# Shaping a minibinder against MazF

A lysine sits in a surface loop of MazF, a toxin and transcriptional modulator from the Terrabacteria group, offering a positive charge, a long aliphatic stem and backbone groups for hydrogen bonding. An 84-residue minibinder is modelled against the surface around it. Every structure and every verdict on binding here is computed, not measured.

Target sequence: MVQSGDIVLIRFPQTNLKEGKLRPALVVANSPHGNEDVLLALISSRIYQTVKGFDIIIKTSDDDYIISGLKVDSVIRLGRLVTIESSIINARLGSISQERLKQVRKNLINWLKIE

Starting binder: MEEINPEAFFEYWKDGQVEENPDLEPYIEEAKSIFLEYESSGGDAEEYYERAERLLERLEARGFSSEETSFVPYMLYYLERRMQ

Co-folded model of the target and the binder:
Amino acid sequence: MVQSGDIVLIRFPQTNLKEGKLRPALVVANSPHGNEDVLLALISSRIYQTVKGFDIIIKTSDDDYIISGLKVDSVIRLGRLVTIESSIINARLGSISQERLKQVRKNLINWLKIE
Amino acid sequence: MEEINPEAFFEYWKDGQVEENPDLEPYIEEAKSIFLEYESSGGDAEEYYERAERLLERLEARGFSSEETSFVPYMLYYLERRMQ
């Protein structure tokens, strides 16, 4: 069972129907309906995609990097959200610190309630 | 962090990293073997922690960067929590 703050691996199919690569994502929240759906924020190794002041970077030098299981500096893309059934999650990779999770939530709340 | 899937973790880790540095692959496979042996044996986490430490020392002796080898500190963290 996954929970908020977990980093998970998901395998998306490629357009040629070949087995896709495992991609990391952050579990932001479980479904409010009590089903097994989870809200994920996609994680990218392409730091240049960062929206400054919004996206959150996990650097190899950060205190929670080791427990995240990520292999490189990464950006949590808070504008790239997807809801999926938890049954399609291939694995739990690790987690982020509670401090970082609070920042994730703060940024999402500020985004959604502005205006 | 309570549980992880070693097969998925090492599949994720190997992707791209071996292409950039093929010399790293045997060390990644050794790390995977240590982790899987621990998981299947019900063994003493301290023994496997010490094996992972020696693997890290060998990687450092070969001159690999800390970024390239962080899969071992990840394993050490995982095992340390299970040593009581």

The lysine is the target's K71. The binder's Y12 packs against it and the target's L9, P24, L70 and L93, while the binder's E11 and D15 pair with the target's R11 and K21. Each trial is compared with the reference, the best design so far. Replacements always refer to the binder.

## The N-terminal loop and helix 4

What does M1Q do to a first residue that has no steady contact with the target? It is predicted to improve binding, and the variant becomes the reference. Glutamine makes a backbone hydrogen bond to the target's R92, which may help settle the end of the chain.

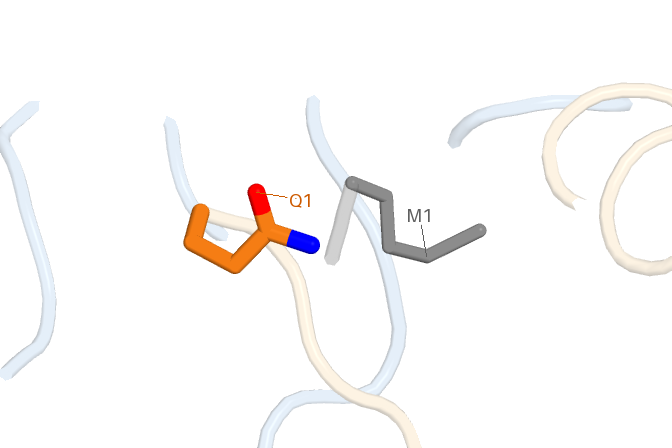
M1Q, with the old binder laid onto the new pose, the old side chain gray and the new one orange; target residues, blue in these close-ups, are too distant to appear. In every panel, a dashed line is a polar contact in that particular model; some don't hold up in repeat predictions, and the text doesn't count them.

Suppose Q1M undoes that replacement, joined in helix 4 by S70N, where serine hydrogen-bonds to the target's Y65, and P73Y, where proline rests on the target's I66? Predicted affinity falls, and the reference stands. The variant cannot be placed on the target with confidence, so no contact can be singled out as the cause.

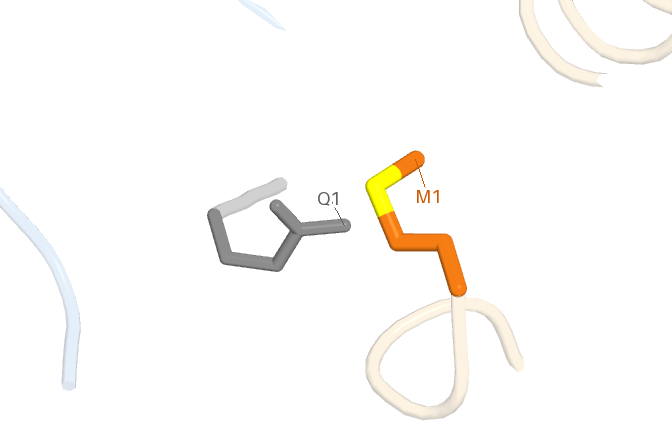
Q1M, with the variant laid onto the earlier pose and no target residue near enough to draw.

What about I4Y with Y74F, when I4 only grazes the target's R92 and L93, and Y74 packs on the target's G69 and hydrogen-bonds to the L93 backbone? The pair is expected to hurt and is dropped. Y4 packs on both its neighbors, while F74 keeps G69 but has no hydroxyl for the bond. These contacts do not reveal which replacement is responsible.

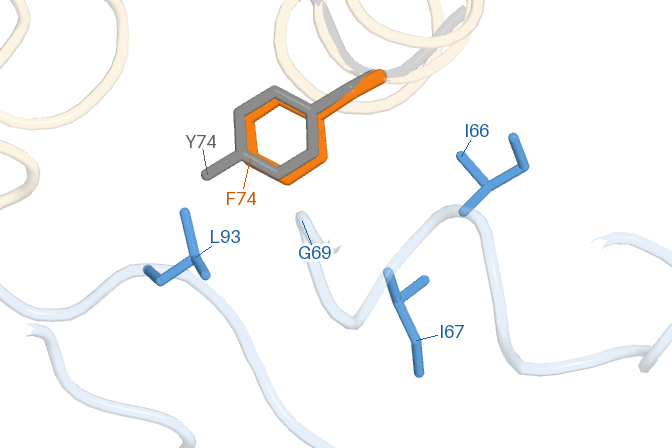
Y74F beside the target's I66, I67, G69 and L93.

How do E3D, K14R and E67Q fare, given that E3 brushes the target's R92, K14 has no steady partner and E67 lies against the target's T60? Together they are predicted to strengthen binding, and all three are kept. D3 forms a salt bridge with R92, R14 remains unengaged, and Q67 bonds to the target's K71 backbone. An amide can donate a hydrogen bond where a carboxylate cannot, though the credit cannot be divided.

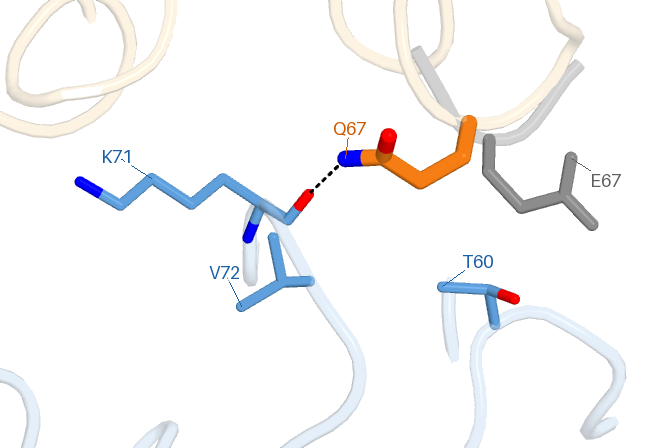
E67Q with the target's T60, K71 and V72.

## Around the target's R92 and L93

What happens when I4Y joins E2A and F9M, with I4 still skimming the target's R92 and L93, E2 unengaged, and F9 lying on the target's G69 and L93? Predicted affinity rises sharply, making this the reference. A2 packs on the target's I89, Y4 on R92 and M9 on L93, while D3 bonds to R92 backbone to backbone. The binder's W13 leaves the target's K71 for L93 and a bond to the G69 backbone, and the binder's S70 loses its bond to Y65. The slimmer methionine may allow this repacking, but it is not tested alone.

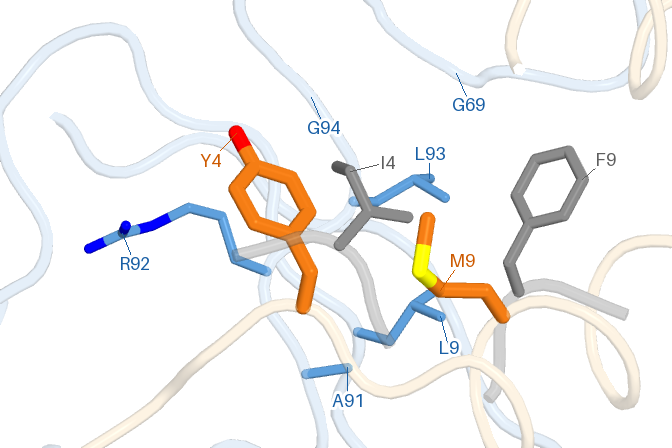
F9M and I4Y among the target's L9, G69, A91, R92, L93 and G94.

Where do D3E and Q67F lead, when D3 pairs with the target's R92 backbone and Q67 touches the target's T60 and bonds to the K71 backbone? They are predicted to impair binding, so neither stays. E3 retains the pairing and packs on R92, which the binder's Y4 leaves. F67 touches T60 but cannot make the hydrogen bond, a plausible cost.

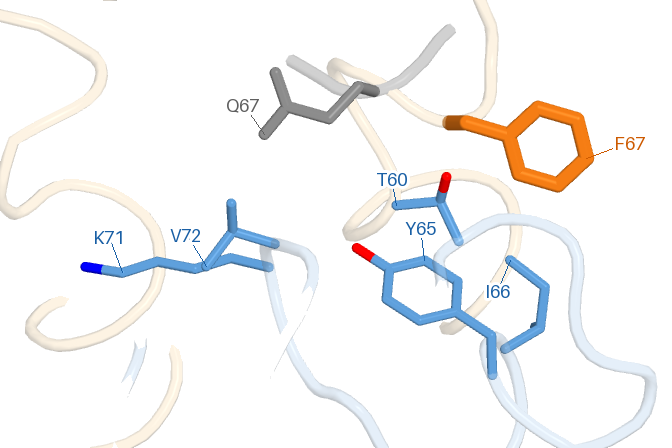
Q67F near the target's T60, Y65, I66, K71 and V72.

Now take I28L, at a helix 2 position with no steady target contact, plus Y74F: what follows, given that Y74 now packs on the target's I66, G69 and L93 and bonds to the L93 backbone? The combination is expected to help, and both replacements enter the reference. F74 lies on the target's I67, G69 and L93, the binder's Y4 gains L93, and L28 makes no contact. A nonpolar ring plausibly suits this greasy patch. Yet Y74F also belonged to a losing pair, so its companions or the altered surroundings may matter.

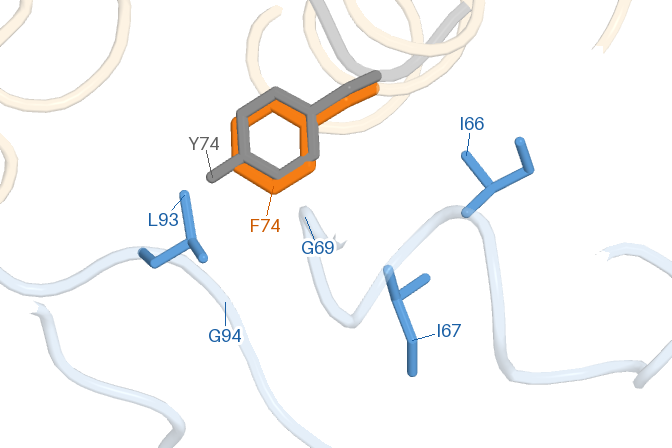
Y74F against the target's I66, I67, G69, L93 and G94.

What does D3E do alone, at the residue paired with the target's R92 backbone? Predicted affinity is about unchanged, and D3 stays. Glutamate makes the same main-chain bond, which need not depend on side-chain length. This points to Q67F as the likelier cost in the earlier pair.

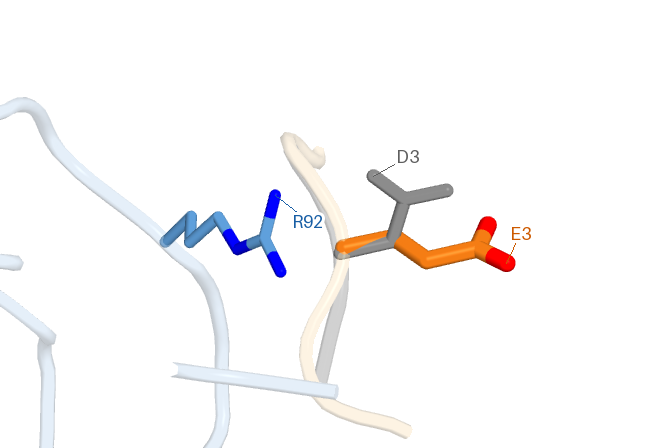
D3E next to the target's R92.

And Q1K, now that Q1 has no lasting hold on the target? Binding is predicted to stay much the same, so the reference keeps glutamine. Lysine finds no steady partner either, leaving its charge little apparent role.

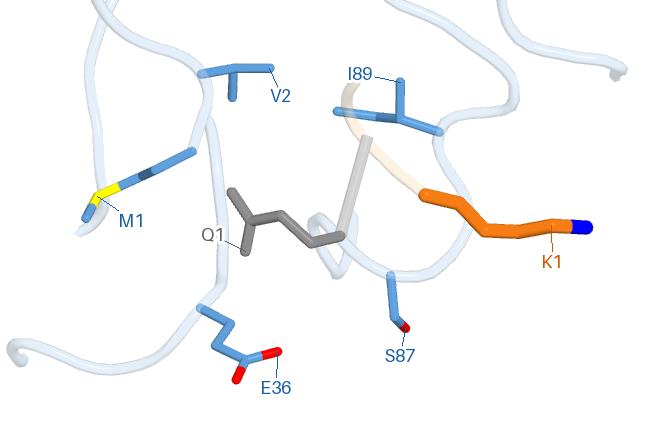
Q1K with the target's M1, V2, E36, S87 and I89.

## The charged loops and the N-terminus

What comes of Q1T at that free end together with E11L, where glutamate forms a salt bridge with the target's R11 and packs on the target's L22? The pair is predicted to weaken binding and is set aside. T1 touches the target's M1, and L11 keeps L22 but loses the salt bridge, the likelier explanation.

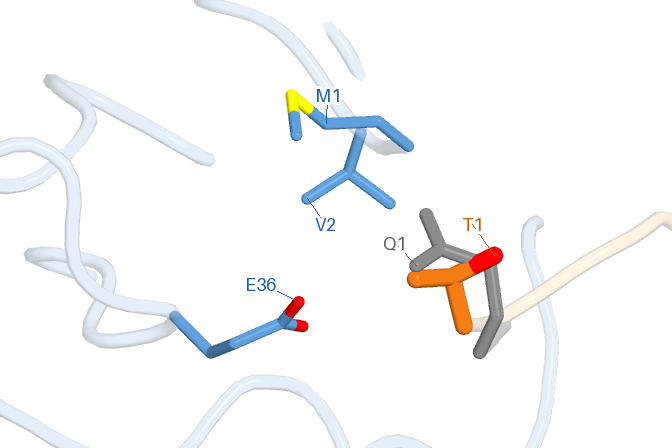
Q1T near the target's M1, V2 and E36.

Consider D15Y with Q67E: what if we replace both D15, which forms salt bridges with the target's K21 and K71, and Q67, which bonds to the K71 backbone? Predicted affinity falls steeply, and the reference holds. Y15 keeps the aspartate's packing on K21 and backbone bond to K71, but neither salt bridge. E67 touches the target's T60 without the hydrogen bond. Both losses probably contribute.

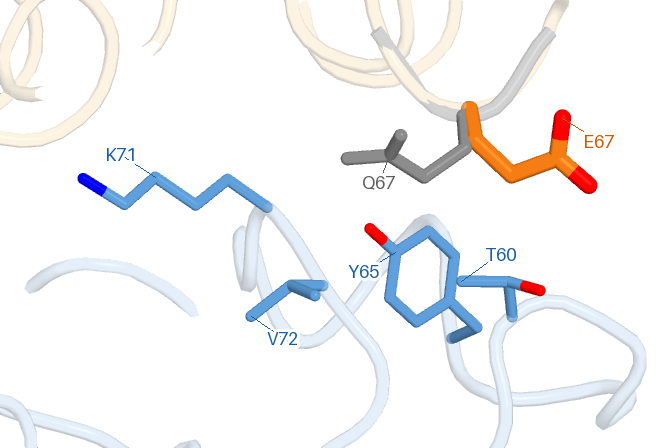
Q67E with the target's T60, Y65, K71 and V72.

How does the loop respond to A2S, D3E and Y4V, when A2 rests on the target's I89, D3 pairs with its R92, and Y4 covers R92 and L93? These replacements are expected to hurt and are not kept. E3 preserves the backbone bond, but S2 and V4 have no steady contact. The binder's N5 picks up the target's N90 and A91, apparently too little to offset the lost packing.

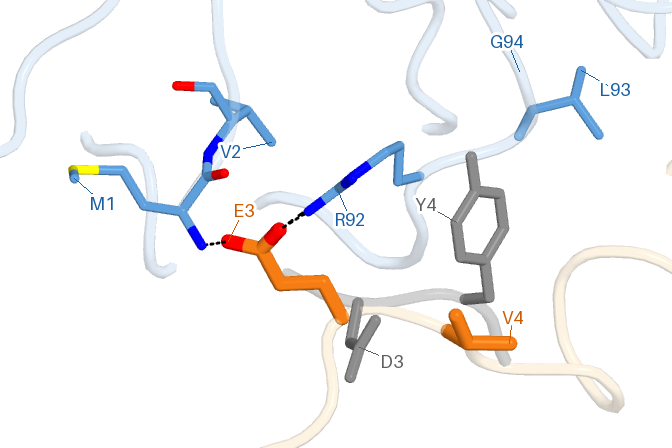
D3E and Y4V by the target's M1, V2, R92, L93 and G94.

What of Y4I with D15E, changing the ring on the target's R92 and L93 and the acid between its K21 and K71? Binding is predicted to weaken greatly, so both are discarded. I4 scarcely reaches R92, and the binder's N5 again meets the target's N90 and A91. E15 keeps every contact that aspartate made. The lost ring may explain part of the drop, and the longer acid may fit less well, but the contacts do not account for its size.

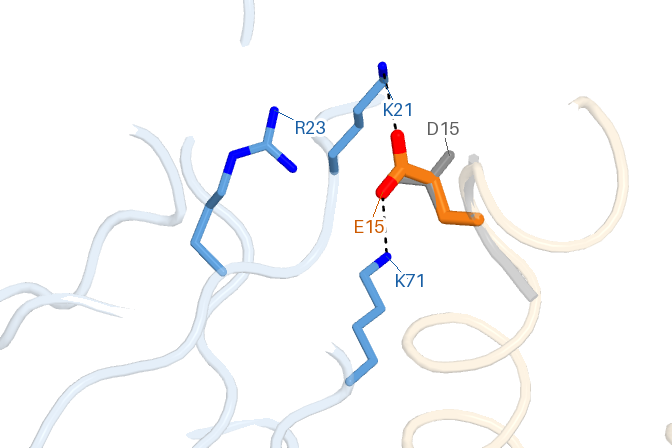
D15E among the target's K21, R23 and K71.

What does E11Q alone do at the salt bridge with the target's R11? It is predicted to impair binding, and E11 remains. Glutamine still hydrogen-bonds to R11 and packs on the target's L22. With the shape nearly preserved, the missing negative charge is the likely cause, consistent with the E11L variant.

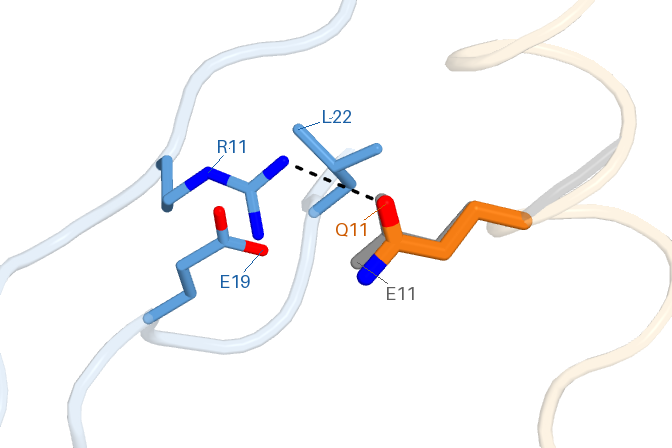
E11Q with the target's R11, E19 and L22.

And Y4V by itself, in place of the ring lying on the target's R92 and L93? Predicted affinity falls, so tyrosine stays. Valine only grazes R92, although the binder's N5 gains the target's N90 and A91. A short, branched side chain seems unable to span the surface the ring covers.

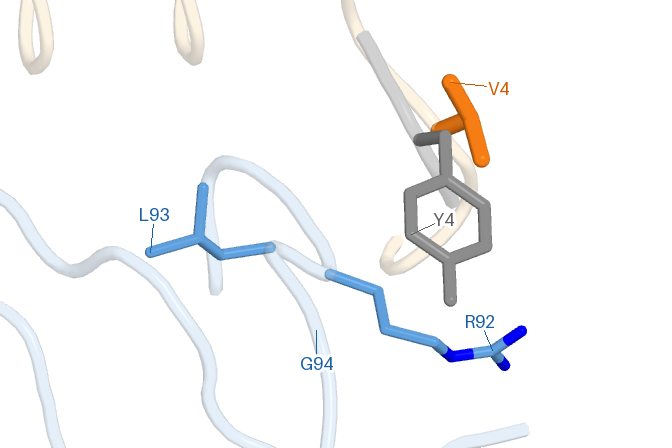
Y4V beside the target's R92, L93 and G94.

What follows from Q1L at the unengaged terminus plus D15Q at the acid bridging the target's K21 and K71? The pair is expected to hurt badly and is rejected. L1 makes no steady contact. Q15 packs on the target's K21 and L22 and bonds to the L22 backbone, but both salt bridges and the backbone bond to K71 are gone. The binder's Q17 takes up K71 as Q67 lets go. Losing the aspartate is the likeliest cause.

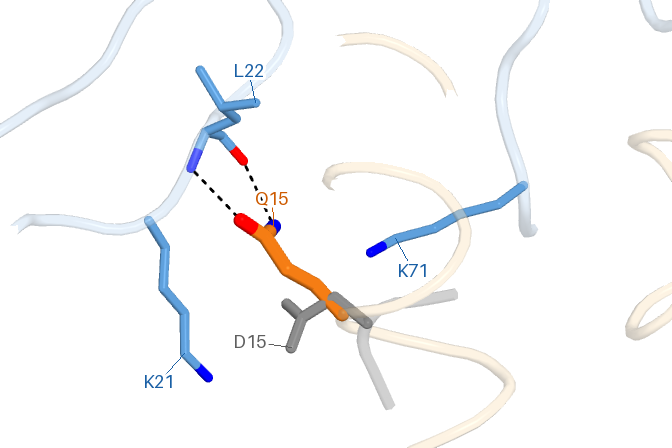
D15Q with the target's K21, L22 and K71.

## The whole interface

The best design is the reference established by I28L and Y74F, which also carries M1Q, E2A, E3D, I4Y, F9M, K14R and E67Q. It is predicted to bind far more strongly than the starting binder, with a confidently modelled interface.

Final binder: QADYNPEAMFEYWRDGQVEENPDLEPYLEEAKSIFLEYESSGGDAEEYYERAERLLERLEARGFSSQETSFVPFMLYYLERRMQ

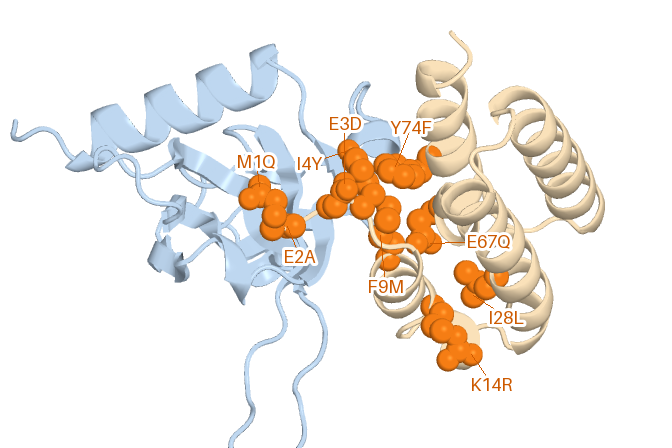
The final complex, with the target pale blue, the binder pale orange and side chains that differ from the start as orange spheres.

The predictions favor acids facing the target's basic loops: E11 for R11, and D15 for K21 and K71. They also favor an amide at binder position 67, able to bond to the target's K71 backbone. The binder's Y12 is central to the modelled interface, though never varied.

Around the target's L93, the favored design gathers nonpolar surface from Y4, M9, W13 and F74, with A2 on the target's I89, P73 on its I66 and Y77 on its I67. Several of these residues arrive in combination, so their individual worth is uncertain. Binder position 3 accepts either acid, and position 1 glutamine or lysine.

The predictions argue against neutralizing E11 or shrinking Y4 to a branched aliphatic residue. They also counsel against replacing D15, since every variant that does so, even with glutamate, is predicted to bind far more weakly, although each carries a second replacement.